User: The target is ribosome maturation factor RimP.

Target sequence: MSNAEAQASSDHTAPGKADTAPAHNPEADRLRALLEPSVLANRLYLEDVVINVAGSHRVVHVVVDLPQEETGGVSLDVIADISKVLSDALDNDPGADTRPYDLEVSSPGVGRPLTEPRHWHRAKGRIATVKVIQGENVTGRIQSVDDGGVTLVPEIAVKKGMKPKQGDPVKLPFDRIRTGKVEIEFSHLSEDGLEPEHNGPSEEA

Starting minibinder: MEIVARRSEFEVDGERYVEYEFEVKVDGRIYLRVSSNQPINEDEVDFDDVRDSLIEYYESKGRLPKPPRR

Structure prediction before any mutation:
Amino acid sequence: MSNAEAQASSDHTAPGKADTAPAHNPEADRLRALLEPSVLANRLYLEDVVINVAGSHRVVHVVVDLPQEETGGVSLDVIADISKVLSDALDNDPGADTRPYDLEVSSPGVGRPLTEPRHWHRAKGRIATVKVIQGENVTGRIQSVDDGGVTLVPEIAVKKGMKPKQGDPVKLPFDRIRTGKVEIEFSHLSEDGLEPEHNGPSEEA
Amino acid sequence: MEIVARRSEFEVDGERYVEYEFEVKVDGRIYLRVSSNQPINEDEVDFDDVRDSLIEYYESKGRLPKPPRR
């Protein structure tokens, strides 16, 4: 029995391992089957269902995404609308646990690991860092995605306020990609970079 | 009832993106959390409209503890 899951490289182990490890929860699998038809009927994709138990209460977390052929994010209006549909489906669940539950509904976060072709399609236009199997990591803007892989265009910073300089495109087949991660660029984060000792809750309203 | 709304902006190649998160708490318990991200160049979502819609729906369904005088 080994605990290699969190050994040396915590950055790539935690996202991928945490996303898949509780996949054998029978209640989460049942809820996925219950909710998926409603999600599909609303032209969305059911990315994940996770159930966490907090004392006498449970939290049902549903992650929805756009179909892979679309770009952009799931708008908050769409999340709010689907949350009503999901709430109704849970209320009518004939197998329902009688314990109270909280509902969480989200789009995938910007930090979602890119581990399936669908994730790469949805991330077109974003800057990503790719962990390449038996190769150097590649960071660049996702220019295109097809059945065979991903094309990234590296961006080279030149001057603040100026457009980044583009490098040569890099084509990576999916079988050469271990995982990817969308890089986050916040205008507020740039200001926090000038004040590194001050990590207040400036991102909350 | 307490509603926490977070909005974060980031920019990629001259295009602006936004991430939204709403957290509805009653008596210290989270009853609803919704989040999304999208390009800013689309019409922005009105925070007040989303908040009111979520609260109204969940209050009408009885999923939130109803305030005594709301």

All structures and binding effects discussed here are computed, not measured.

Is the binder's triple mutation Y31F, S35E and R63G deleterious to binding?

Model: No, it is predicted to be neutral, and the starting design remains the current lead. Originally, binder Tyr31 and Ser35, in the third strand, form backbone hydrogen bonds with target Leu103, Val105 and Ser107, while loop residue Arg63 salt-bridges to target Asp91. Glycine cannot keep that bridge, but the variant has no reliable placement, so its contacts are unknown.

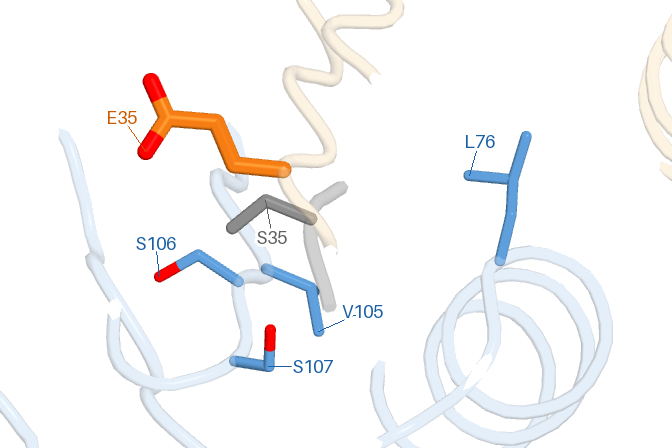
S35E near target Val105, Ser106 and Ser107, with the old side chain gray, the new one orange and target residues blue. The close-ups each come from a single predicted structure, whose polar contacts are dashed; the description keeps to bonds found in a majority of the models.

User: Say what V12W, R33Y and V34Y do to the interaction.

Model: They are predicted to loosen it and are dropped. In the current lead, first-strand Val12 only grazes the target, Arg33 lies against target Glu104, and Val34 meets target Leu76 and Ile79. Larger aromatic side chains may crowd the interface, but the variant's position is uncertain and no single mutation can be blamed.

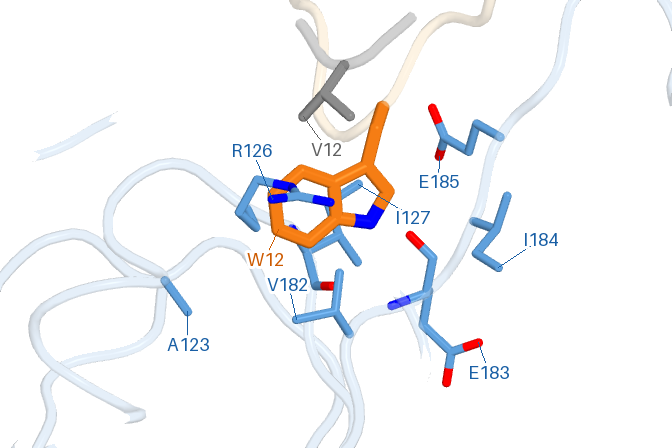
V12W, overlaid on the earlier pose, near target Arg126, Ile184 and Glu185.

User: Is the V34I design better, worse or the same as the current lead?

Model: Better, by prediction, and it becomes the current lead. Binder Ile34 keeps valine's contacts with target Leu76 and Ile79 and also reaches Ala80, so its extra carbon probably fills hydrophobic space beside that helix. The binder shifts, bringing its Leu32 against target Leu103 while giving up some contacts, including the hydrogen bond from Arg29 to target His57.

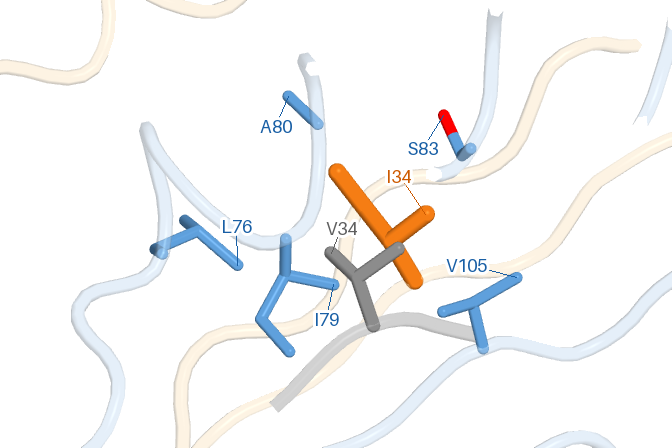
V34I beside target Leu76, Ile79 and Ala80.

User: Are I34E and S35N deleterious to binding?

Model: Yes, the predicted loss is large, and neither is kept. Binder Ile34 sits in a hydrophobic patch, and Ser35 pairs its backbone with target Val105. The variant cannot be placed reliably. Burying glutamate's charge is a plausible cause, though S35N may contribute.

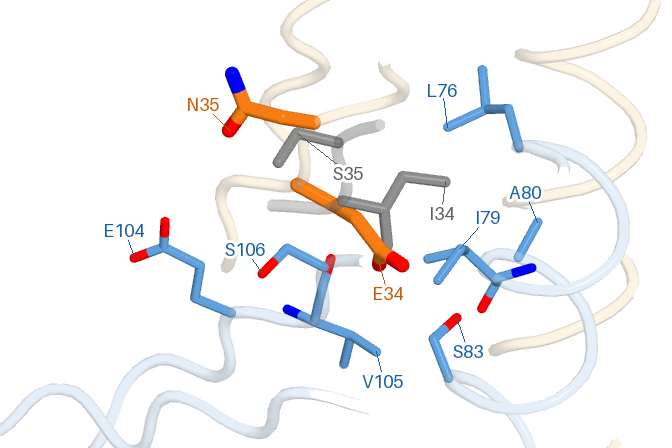
I34E and S35N, overlaid on the earlier pose, near target Leu76, Ile79 and Val105.

User: What does V45E do to the interaction?

Model: Nothing notable; the modelled interaction holds, and the current lead stays. Binder Val45 rests on target Leu76 from a loop, whereas glutamate finds no lasting contact. That loop contact appears dispensable.

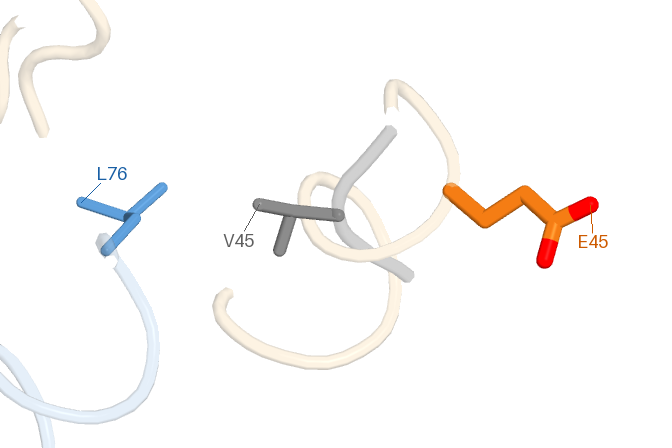
V45E near target Leu76.

User: Is the design with Y17A and R63H better, worse or the same?

Model: About the same in predicted binding, so it is not adopted. Binder Tyr17, in the second strand, has no stable contact, and alanine just brushes target Val110. The mostly uncharged His63 loses arginine's salt bridge to target Asp91, and binder Lys61 loses its bridge to target Asp88. These charge pairs seem to add little here.

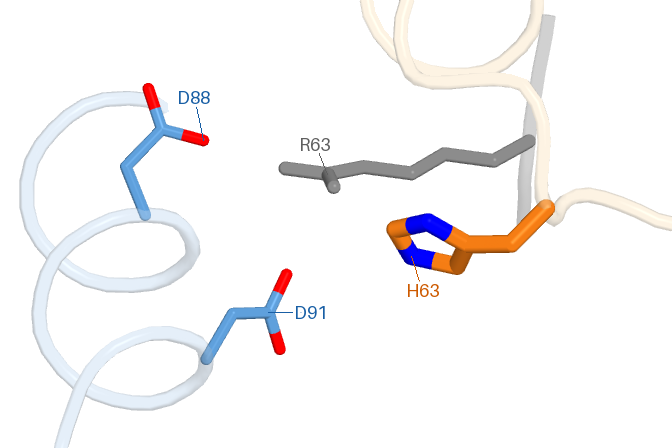
R63H near target Asp88 and Asp91.

User: Are R29Y and R33F deleterious?

Model: Yes, severely so in the prediction, and both are discarded. The two third-strand arginines form salt bridges, Arg29 with target Asp102 and Arg33 with target Glu104. Aromatic rings cannot complement that acidic strand's charge, which may explain the loss, although the variant has no dependable pose to check.

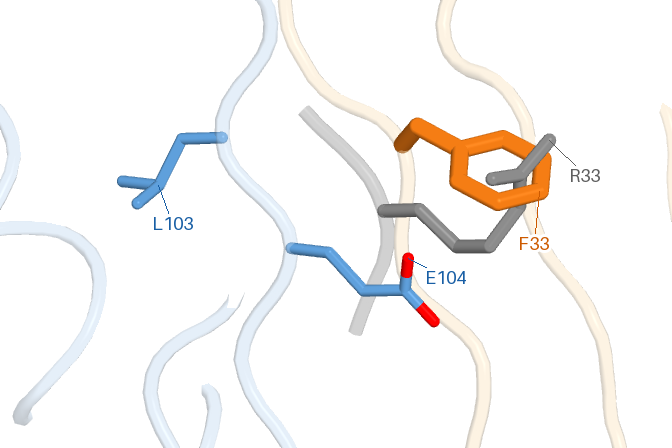
R33F, overlaid on the earlier pose, beside target Leu103 and Glu104.

User: Say what R29F and N37K do to the interaction.

Model: They are predicted to tighten it, giving a new current lead. Binder loop residue Asn37 only skims the target, whereas Lys37 lays its long side chain on target Val110 and hydrogen-bonds through its backbone to Ser107. Binder Val12, Asp13 and Glu15 also gain contacts. Phe29 gives up the bridge to target Asp102, suggesting that the previous design suffers more from losing Arg33 than Arg29.

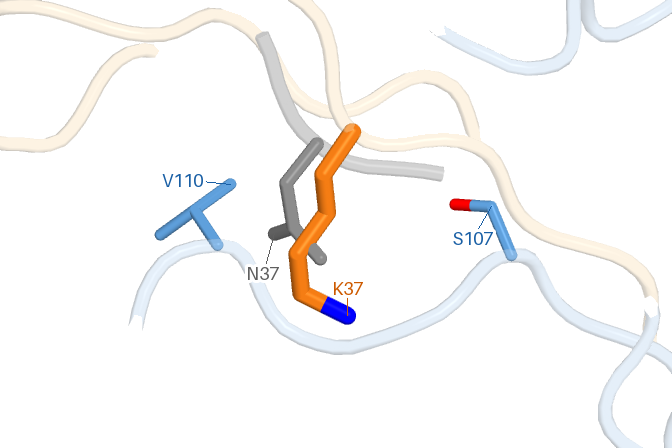
N37K beside target Ser107 and Val110.

User: How does a design with L32D, S36N and R69Y compare with the current lead?

Model: Its predicted binding is far worse, so it is set aside. Binder Leu32 nestles against target Ser83 and Leu103, Ser36 hydrogen-bonds to the backbone of target Val74, and Arg69 in the tail hardly engages. No trustworthy pose emerges for the variant. Replacing hydrophobic Leu32 with a charge is the likeliest cause, but it is not tested alone.

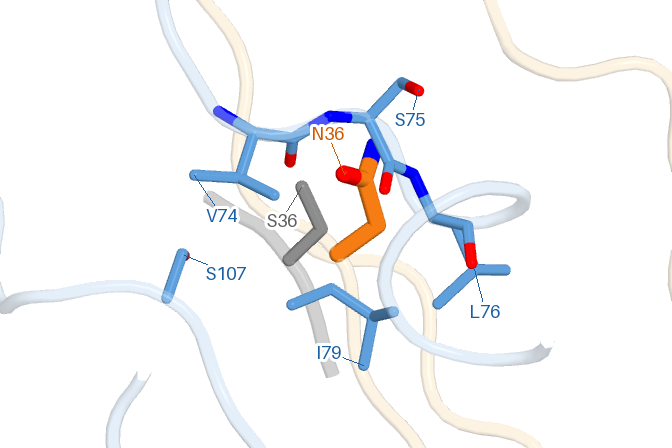
S36N, overlaid on the earlier pose, near target Val74, Ser75 and Leu76.

User: Is S35E alone deleterious?

Model: Yes, computed binding is much weaker, and Ser35 stays. Glutamate keeps the backbone bonds to target Val105 and Ser107, but the binder shifts: its Phe10 and Val12 leave target Val110, and Asp13 leaves target Ile184, despite gains near target Leu76. Small serine may suit this arrangement better. The earlier combination containing S35E is neutral, so the cost apparently depends on the surrounding sequence.

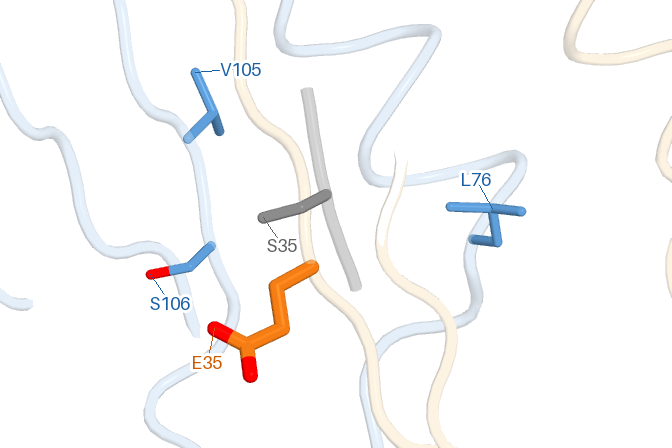
S35E near target Leu76, Val105 and Ser106.

User: What do Y20R, S36N and P67Y do to the interaction?

Model: They tighten it in the prediction, and all are carried forward. Binder Arg20, in the second strand, contacts target Leu76 as tyrosine does, and Asn36 preserves serine's bond to target Val74. In the tail, Pro67 merely grazes target Pro100, while Tyr67 lies against target Tyr101. That aromatic contact may help, but the pose shifts and binder Val12, Asp13 and Glu15 lose contacts, so the source of the gain is unclear.

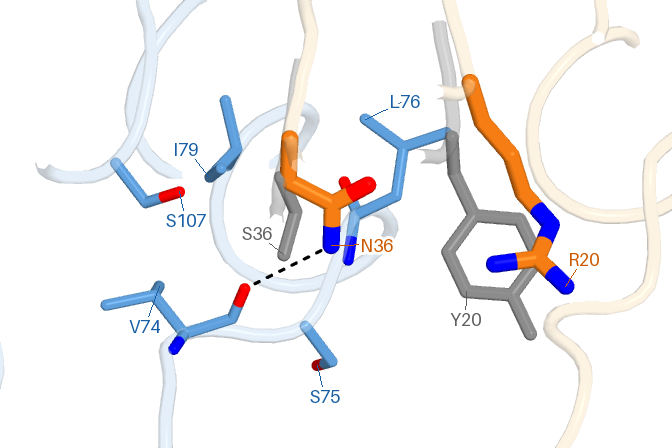
S36N and Y20R near target Val74, Leu76 and Ile79.

User: Is the design with V12T and N36S better, worse or the same?

Model: Worse, as modelled, and the current lead stands. Binder position 12 makes only glancing contact either way. Ser36 hydrogen-bonds to the target backbone at Leu76, whereas Asn36 does so at Val74. Serine reaches Val74 in earlier designs, however, and the neighbouring binder loop gains contacts here, so the contacts give no clear explanation.

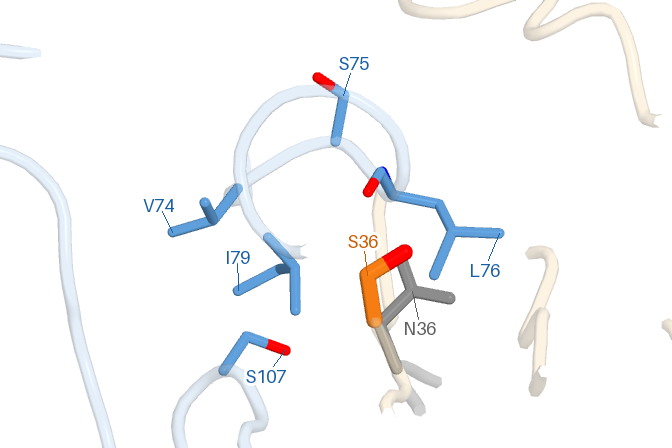
N36S beside target Val74, Ser75 and Leu76.

User: Are Y17L, Y57F and L64P deleterious?

Model: Yes, they are expected to weaken binding and are not kept. Binder position 17 still meets target Val110, and loop position 64 has no lasting contact before or after. In the binder's helix, Phe57 stays against target Lys84, Ser87 and Asp88 but lacks tyrosine's hydroxyl for bonding to them. The pose also shifts, taking binder Phe10 off target Val110. Either loss could matter, as could proline's constraint on the loop.

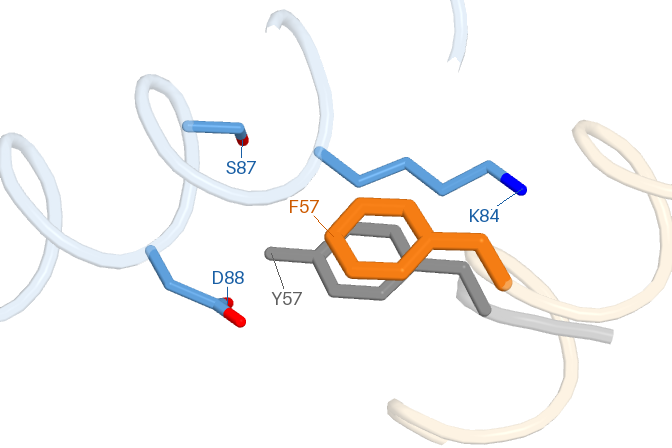
Y57F beside target Lys84, Ser87 and Asp88.

User: Say what V12F and D49K do to the interaction.

Model: They tighten the modelled interaction, and this design becomes the current lead. Binder Val12 scarcely reaches target Val110, whereas Phe12 rests on Val110 and Gly111 in a shifted pose. Helix position 49 has no stable contact with either charge. The ring's added hydrophobic surface is the more visible explanation, though the charge reversal could contribute.

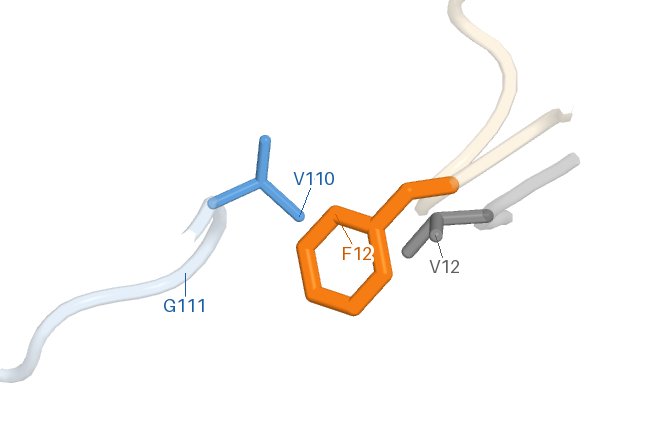
V12F beside target Val110 and Gly111.

User: Is a design with S8R, E9V, Y31F and Q38D better, worse or the same?

Model: Better in predicted binding, and it takes over as the current lead. The binder adopts a different pose. Its first-strand positions 8 and 9 previously have no lasting contacts; now Arg8 brushes the target, and Val9 lies against target Leu189 and forms backbone bonds with Leu189 and Ser190. Phe31 pairs its backbone with target Leu103, which Tyr31 only grazes. Loop residue Asp38 replaces glutamine's faint contacts with packing against target Gly73 and Val110 and a salt bridge to Arg126. Added backbone bonding and charge pairing plausibly share the credit.

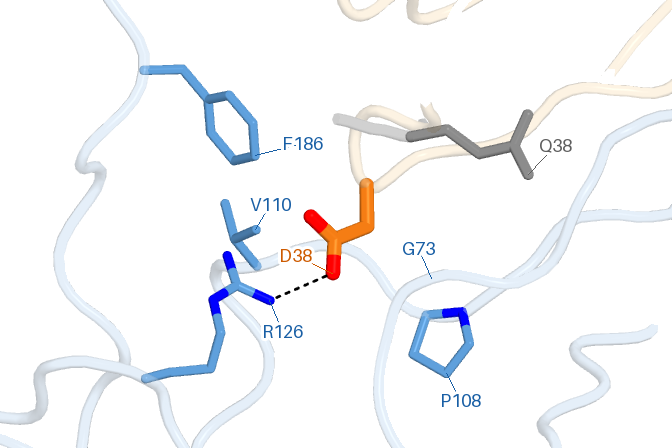
Q38D, with the old binder overlaid on the new pose, near target Gly73, Val110 and Arg126.

User: Are I3V and Y57F deleterious?

Model: No, they are predicted to be neutral, and the current lead is unchanged. Binder Ile3, in the first strand, has backbone and side-chain contacts with target Glu197, while Val3 meets Pro201 instead. Phe57 stays against target Lys84 but loses its hydrogen bonds, and binder Tyr58 gains one to target Ser87. The Tyr57 hydroxyl thus seems dispensable here, and may not explain the earlier loss involving Y57F.

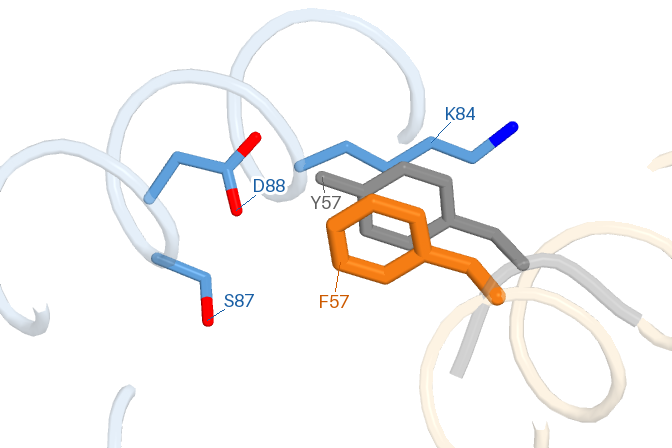
Y57F near target Lys84, Ser87 and Asp88.

User: Which design is best overall, and what does this target want from a binder?

Model: The best carries S8R, E9V, V12F, Y20R, R29F, Y31F, V34I, S36N, N37K, Q38D, D49K and P67Y. It is predicted to bind far better than the start, with a confidently modelled interface.

Final sequence: MEIVARRRVFEFDGERYVEREFEVKVDGFIFLRISNKDPINEDEVDFDKVRDSLIEYYESKGRLPKYPRR

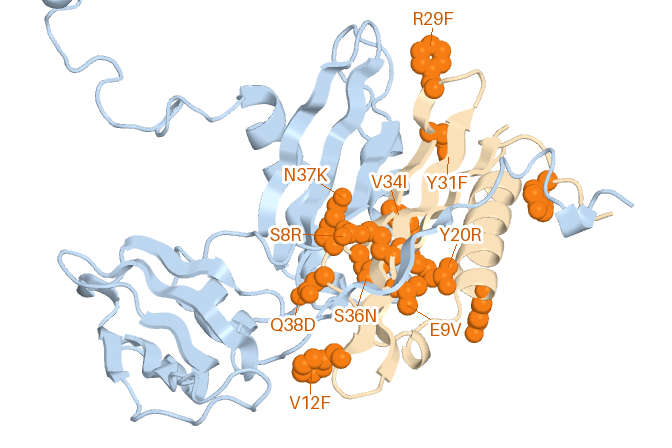
The final complex, with the target pale blue, the binder pale orange and side chains that differ from the start as orange spheres.

The predictions favor a binder strand whose positions 31, 33 and 35 pair with the backbone of target Leu103, Val105 and Ser107. Along it, they favor hydrophobic Leu32, positive Arg33 opposite target Glu104, and small Ser35. Ile34, against target Leu76, Ile79 and Ala80, is the only gain traced to a single mutation.

Combined mutations support hydrophobic Val9 on target Leu189, aromatic Phe12, which ends up on target Glu185 and Phe186, long Lys37 beside target Ser107, and acidic Asp38 facing target Arg126. Binder positions 45 and 63 look more tolerant. The predictions argue against acidic residues at binder positions 32, 34 and 35, and against aromatic rings at 33 and 34, though only S35E is tested alone.